# Reshaping a minibinder against a Rhodoferax BRCT domain-containing protein

The target was a BRCT domain-containing protein from Rhodoferax.

Target sequence: MLSPKLLRILRSKSPFTEDQISQLTENDGWNWVYTNLSPRKQKQSGSEICFTGFGINDKAELSLKAAEAGLHVVGSVTKGLVFLCVGENPGYSKIAKAQDQNVQLLDAPQFLNLIETGELP

Starting binder: SPEYSEEYQYSLIRFLMRLAEMIENKDPVLAQIIRDKILILEKRKYSNMEMNKILDYFEDLFSKKGLADEFLIVLARQ

The two are predicted to dock like this:
Amino acid sequence: MLSPKLLRILRSKSPFTEDQISQLTENDGWNWVYTNLSPRKQKQSGSEICFTGFGINDKAELSLKAAEAGLHVVGSVTKGLVFLCVGENPGYSKIAKAQDQNVQLLDAPQFLNLIETGELP
Amino acid sequence: SPEYSEEYQYSLIRFLMRLAEMIENKDPVLAQIIRDKILILEKRKYSNMEMNKILDYFEDLFSKKGLADEFLIVLARQ
């Protein structure tokens, strides 16, 4: 039996019928999502953003919102990083590297306002 | 809000188990490193700050090893 989150994604995004979905394992379903809906294969038109200092559920939710808004989510402070979104318990080495590169630092509310309005803080 | 969350520690362990499984065939050495970290995590309580640092550490490591997509897909399962 597939998790509710995976069921929702497959029903809304995949070409699978309900019978086909009922035959998938959890891992097969997530592999389909990775292969067909991977952020890696999204358009490279958005500014890069990295999230640090968040718990796992917040990081997952914020990363999804960033991708849906057209931002390119990255897992490290790359040379091209535009935004570092800093949570409650950040990795200080990432902050230091971002500051050395003049990356704009945001907190979560500032990030959410950015994707809603398009305005920088 | 508590500095320690048993639910978060369980969720982090589950996430790391899924991460190791996702990359087993691509980087079995890294998969074993993750499994060793899980054994360490099971031995005591970790603060939310410690757990966030562990999550950031593996995210950065996966990014540098070219496994960023694998990290993000496992993260999306949360």
């Amino acid at each position: 039996m597939l998790s509710p989150k995976l069921l929702r994604i497959l029903r809304s995004k995949s070409p699978f019928t309900e019978d086909q979905i009922s035959q998938l394992t959890e891992n097969d379903g997530w592999n389909w999502v990775y292969t067909n809906l991977s952020p890696r294969k999204q358009k490279q038109s958005g500014s890069e953003i990295c999230f640090t200092g968040f718990g796992i559920n917040d990081k997952a939710e914020l990363s999804l919102k960033a991708a849906e808004a057209g931002l390119h989510v990255v897992g490290s402070v790359t040379k091209g990083l535009v935004f570092l979104c800093v949570g409650e318990n950040p990795g200080y080495s990432k902050i230091a590297k971002a500051q050395d590169q003049n990356v704009q630092l945001l907190d979560a509310p500032q990030f959410l306002n950015l994707i809603e309005t398009g305005e920088l803080p | 809000s508590p500095e320690y969350s048993e639910e978060y520690q369980y969720s982090l362990i589950r996430f790391l188990m899924r991460l190791a499984e996702m990359i087993e065939n691509k980087d079995p050495v890294l998969a074993q490193i993750i499994r060793d970290k899980i054994l360490i995590l099971e031995k005591r309580k970790y603060s939310n700050m410690e757990m966030n640092k562990i999550l950031d550490y593996f995210e950065d490591l996966f990014s540098k090893k070219g496994l960023a997509d694998e990290f993000l897909i496992v993260l999306a399962r949360q």

All structures and binding changes here were predicted computationally, and none was confirmed by measurement.

## 1. I73F/L75D

In the starting binder, I73 rested against target Y34, and L75 against target K59 and A60. The I73F/L75D mutant was predicted to be far less able to bind, and was dropped. No reliable complex emerged. Putting a carboxylate where leucine had made nonpolar contacts was plausibly costly, though the bulkier phenylalanine may have contributed.

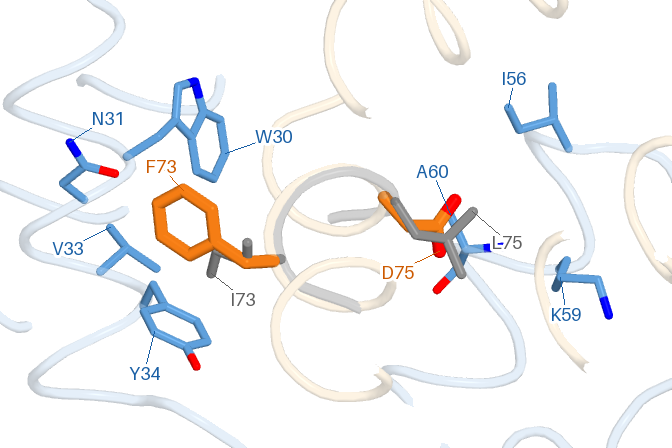
I73F/L75D overlaid on the parent's pose near target Y34, K59 and A60, with old side chains gray, new ones orange and target residues blue. Here and below, any dashes link polar atoms that lie close in one sampled model; the description keeps to bonds found in a majority of the models.

## 2. R77Q/Q78R

At the binder's C-terminus, R77 touched target W30 and Q78 touched target I56. R77Q/Q78R was computed to be favorable for binding and became the parent sequence. Q77 had no consistent partner, but R78 lay against target I56 and A60 and hydrogen-bonded to N57. Binder L12 also reached target I56, and binder L55 reached target G55. Arginine's length may have helped it span this patch, although the changes were not tested separately.

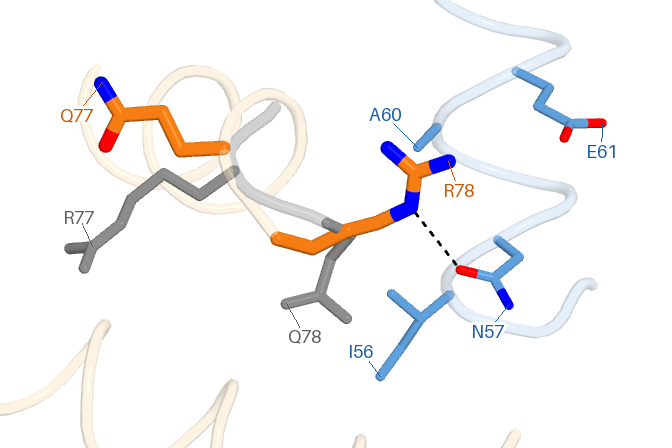
R77Q/Q78R near target I56, N57 and A60, with the old binder overlaid on the new pose.

## 3. E59Q/S63D/D69S

Binder E59 formed a salt bridge with target K59 and touched G75. Binder S63 met target G75 and hydrogen-bonded to S76, while binder D69 had no stable contact. Relative to the parent sequence, E59Q/S63D/D69S was predicted to favor complex formation, and it was carried forward.

Q59 hydrogen-bonded to target K59, D63 to the target's G75 backbone, and S69 only grazed target T35. Target I56 gained contacts with binder Y8 and L75 but lost binder L12. Aspartate may have suited the backbone at G75 as a hydrogen-bond acceptor, but the gain belonged to the set.

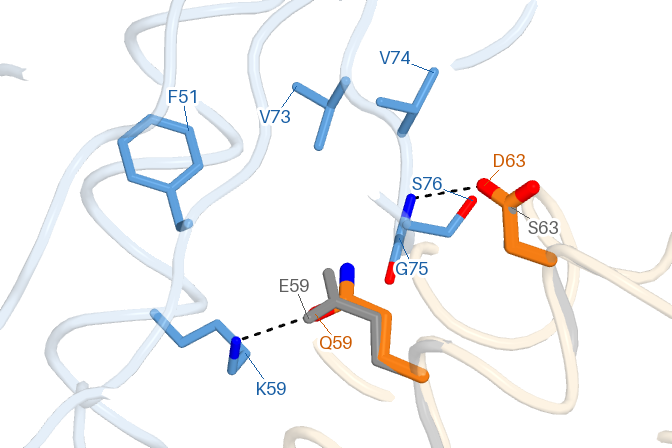
E59Q and S63D near target K59, G75 and S76, with the old binder overlaid on the new pose.

## 4. D60E/R78Q

Binder D60 lightly brushed target G75, S76 and K94, while binder R78 covered target I56, N57 and A60. With D60E/R78Q in place, the binder was expected to bind far worse, so the parent sequence stayed. The mutant could not be placed on the target with confidence. Losing arginine's hydrogen bond to target N57 might have mattered in this background, but the cause was unclear.

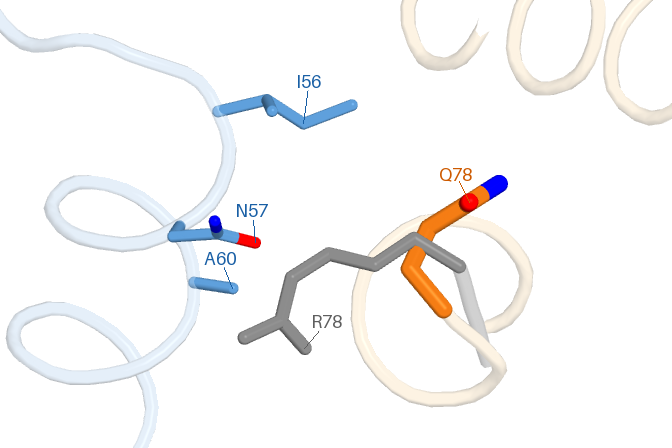
R78Q overlaid on the parent's pose beside target I56, N57 and A60.

## 5. I38V/D60E

Binder I38, in helix 2, had no regular target partner, and D60 skimmed target G75, S76 and K94. For this binder, I38V/D60E was modelled as roughly binding-neutral and was not kept. The longer E60 settled against target S76 and K94 without evident benefit, and V38 remained unengaged. This tolerance suggested that D60E alone had not caused the previous loss.

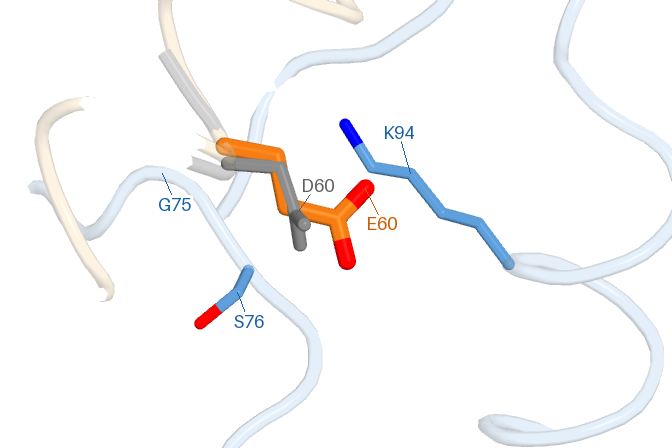
D60E beside target G75, S76 and K94.

## 6. Q59Y/R78Y

Binder Q59 hydrogen-bonded to target K59, and binder R78 to target N57. Q59Y/R78Y was predicted to leave the binder much less able to bind, and was discarded. There was no trustworthy bound arrangement to inspect. Rigid aromatic rings may have fitted poorly where flexible polar side chains had sat, at either position or both.

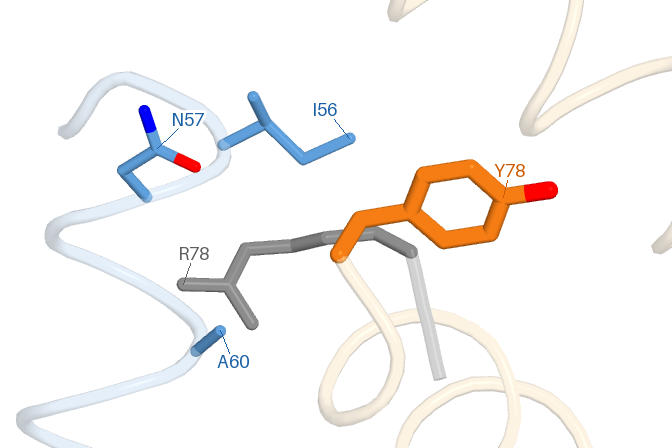
R78Y overlaid on the parent's pose near target I56, N57 and A60.

## 7. M49Q/N52L/I73Y

Binder M49 touched target N89, and binder I73 touched target W30 and N31. Binder N52 lay along target G53 and F54, hydrogen-bonding to the G55 backbone. M49Q/N52L/I73Y was computed to be strongly unfavorable for binding and was rejected. Its position on the target was uncertain. Leucine's side chain cannot hydrogen-bond to that loop, which made N52L a suspect, although the other changes could also have hurt.

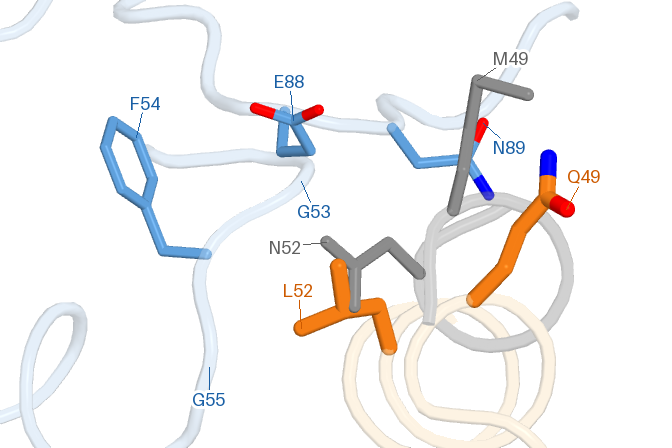
N52L and M49Q near target G53, F54, G55 and N89.

## 8. Y8E/M49A/D63E

Binder Y8 contacted target G55 and hydrogen-bonded to the I56 backbone. Binder M49 met target N89, and binder D63 engaged target G75 and S76. Relative to the parent sequence, Y8E/M49A/D63E seemed in the prediction to disfavor complex formation, and it was set aside.

E8 only grazed target I56 and N57, while A49 still reached target N89. E63 kept the backbone hydrogen bond to target G75 but shifted its packing from S76 to V74. That shift or the smaller side chain at binder position 49 may have contributed.

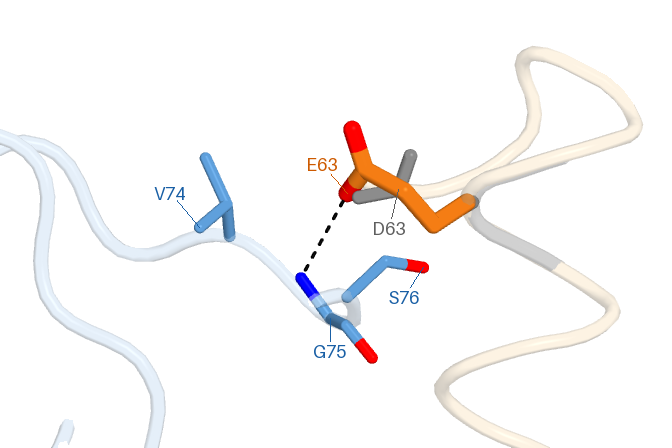
D63E near target V74, G75 and S76, with the old binder overlaid on the new pose.

## 9. Y8E/E24Q/V29E

Binder Y8 sat against target G55 and I56, whereas binder E24 and V29 had no persistent target contacts. With Y8E/E24Q/V29E in place, the binder was expected to bind better, and this mutant became the parent sequence.

None of the new residues held a steady contact. However, binder L12 returned to target I56, and binder N52 gained a hydrogen bond to the target's G53 backbone. Removing the ring may have let neighbors settle differently, but the contacts did not reveal which change helped.

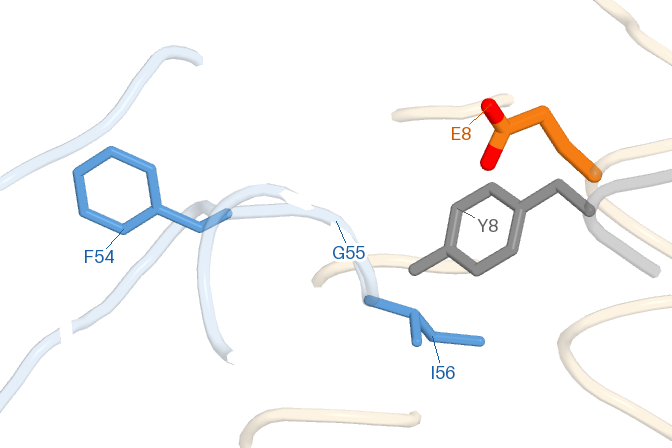
Y8E near target F54, G55 and I56.

## 10. M22F/D60E/F62L

Binder M22 grazed target N27, and binder F62 had no lasting contact. Binder D60 touched target K94 and made a backbone-to-backbone hydrogen bond with G75. For this binder, M22F/D60E/F62L was predicted to be about binding-neutral and was not adopted. F22 and L62 found no regular partners. E60 met target S76 and K94, but binder D63 lost its hydrogen bond to that serine, possibly an even trade.

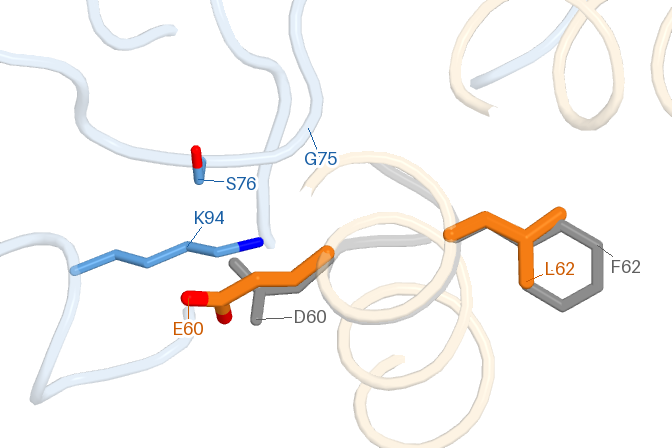
D60E and F62L with target G75, S76 and K94.

## 11. D60E/R78Q

This pair recurred on the newer parent sequence, where D60 met target G75 and K94, and R78 met target I56, N57 and A60. The mutant was predicted to be about as able to bind as its parent, which was retained.

E60 touched target S76, and Q78 kept target I56 and A60 but lacked the N57 hydrogen bond. Some neighboring contacts also disappeared, so the contacts did not explain the tolerance. The contrast with mutant 4 suggested dependence on background, or variability in the predictions.

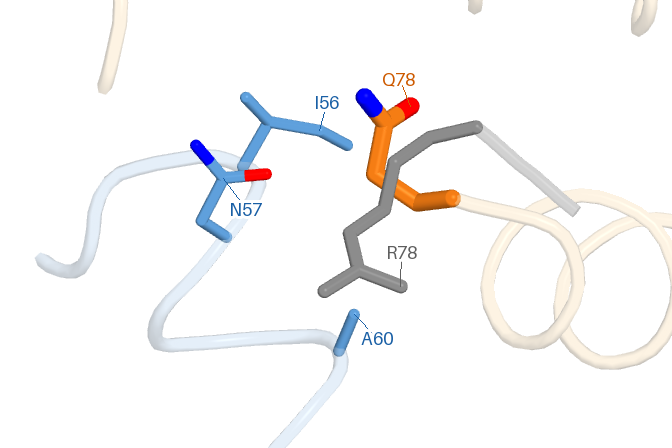
R78Q beside target I56, N57 and A60.

## 12. S11L/E42K

Binder S11 just reached target I56, and binder E42 had no consistent contact. S11L/E42K was computed to be highly unfavorable for binding and was dropped. L11 only brushed target I56 and N57, and K42 stayed unengaged. Yet in the binder's helix 4, L72, A76 and Q77 lost contacts with target Y34, W30 and N27, respectively. The added bulk or reversed charge may therefore have acted indirectly, by shifting the helices.

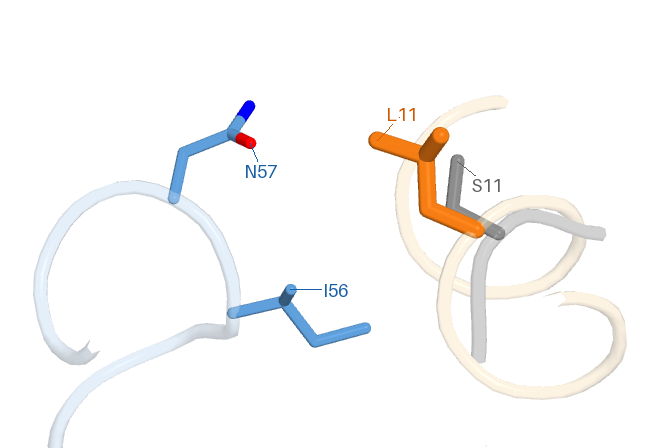
S11L beside target I56 and N57.

## 13. S11Y/D63G/F71W

Binder S11 and F71 lightly touched target I56 and K59, respectively, while binder D63 hydrogen-bonded to target G75 and S76. Relative to the parent sequence, S11Y/D63G/F71W was predicted to disfavor complex formation sharply, and was not kept. No dependable binding mode appeared. Glycine removed the carboxylate and could have loosened helix 3, while the larger aromatics may have caused crowding.

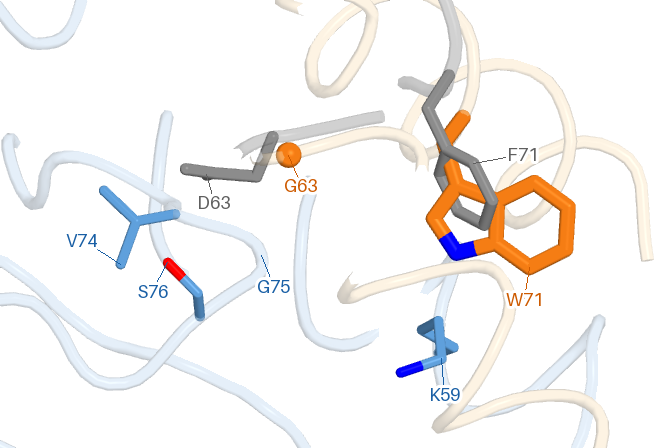
D63G and F71W overlaid on the parent's pose near target K59, G75 and S76.

## 14. L12F/D56L/I73L

Binder L12 touched target I56, and binder I73 touched target N27, W30 and N31. Binder D56 hydrogen-bonded to target T52 and the G53 backbone and formed a salt bridge with K59. With L12F/D56L/I73L in place, the binder was expected to bind much worse, so the parent sequence stood. The complex could not be modelled reliably. Leucine could supply none of aspartate's polar interactions, a likely cause, though D56L was not tested alone.

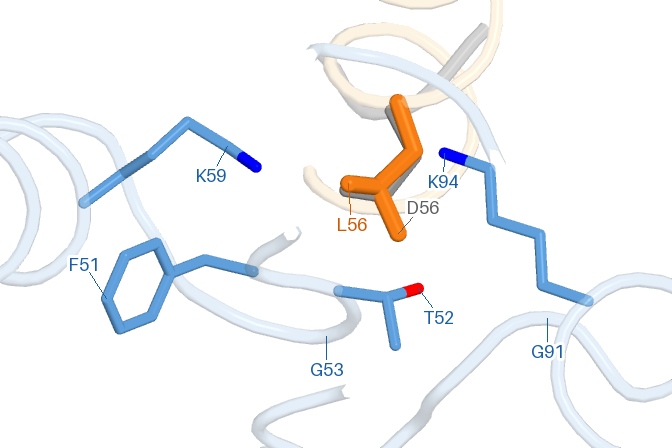
D56L overlaid on the parent's pose near target T52, G53 and K59.

## 15. L55Y/Q77H/R78P

Binder L55 nestled against target G55, I56 and K59. Binder Q77 touched target E26 and W30 and hydrogen-bonded to N27, while binder R78 spanned target I56, N57 and A60. For this binder, L55Y/Q77H/R78P was predicted to hinder binding severely and was rejected. No convincing pose resulted. Tyrosine may have overfilled leucine's space, and the terminal changes may have cost hydrogen bonds.

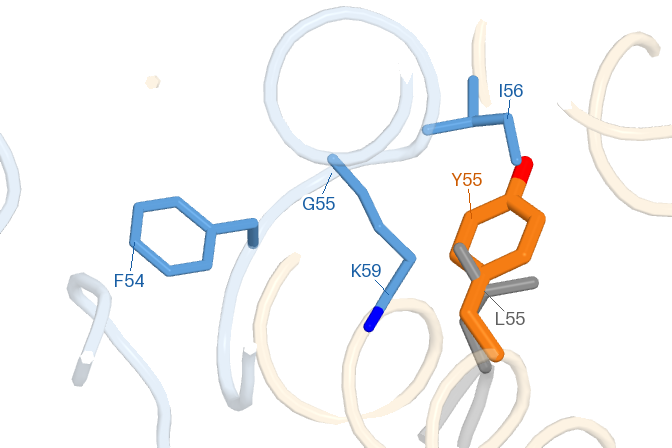
L55Y near target G55, I56 and K59.

## 16. F15Q/R78N

Binder F15 and R78 both leaned on target I56, with the arginine also reaching target N57 and A60. F15Q/R78N was predicted to leave the binder far less able to bind, and was discarded. Its bound geometry was unresolved. Smaller polar side chains plausibly gave the target's hydrophobic I56 too little cover.

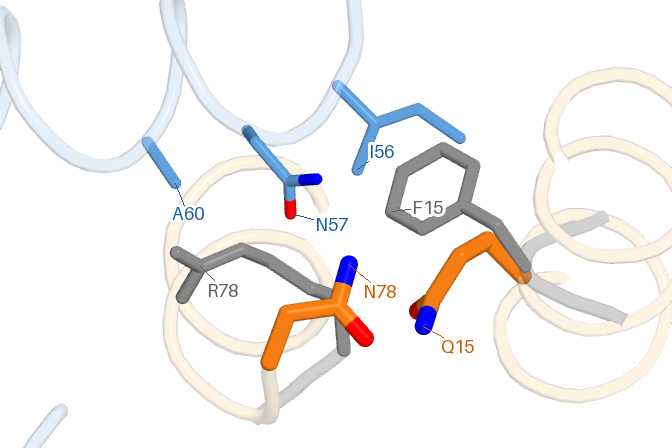
F15Q/R78N overlaid on the parent's pose near target I56, N57 and A60.

## The final design and what the target wants

Mutant 9 was the best overall, predicted to bind far better than the start, with a confidently modelled interface. It carried Y8E/E24Q/V29E/E59Q/S63D/D69S/R77Q/Q78R.

Final binder: SPEYSEEEQYSLIRFLMRLAEMIQNKDPELAQIIRDKILILEKRKYSNMEMNKILDYFQDLFDKKGLASEFLIVLAQR

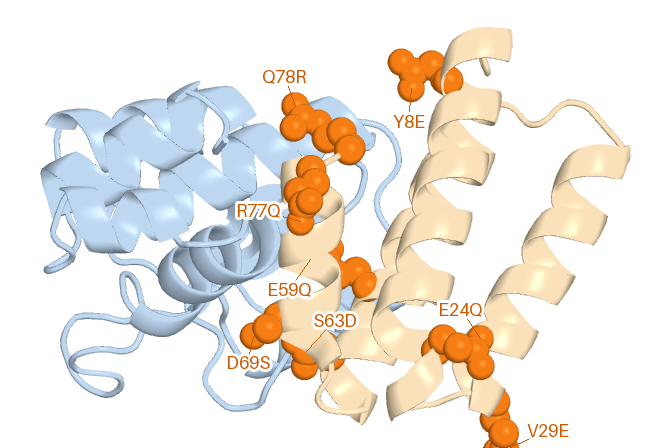
The final complex, with the target pale blue, the binder pale orange and side chains changed from the start as orange spheres.

The predictions favored hydrophobic cover for target I56, supplied by binder L12, F15, L55 and L75. Beside it, they favored polar side chains along helix 3: N52 for the target's G53–G55 backbone, D56 for target T52, G53 and K59, Q59 for target K59, and D63 for target G75 and S76. On helix 4, nonpolar L72, I73 and A76 lay against the target helix bearing W30 and Y34, with Q77 hydrogen-bonding to target N27. Binder position 78 appeared to suit a long polar residue reaching target I56 and A60, with arginine safer than glutamine. Binder position 60 could accept either acidic residue.

The predictions argued against making binder positions 52 or 56 nonpolar, making 15 or 75 polar, placing glycine at 63, or adding bulk at 11, 55, 59 or 73. Those warnings all came from combined changes, so each remained an inference.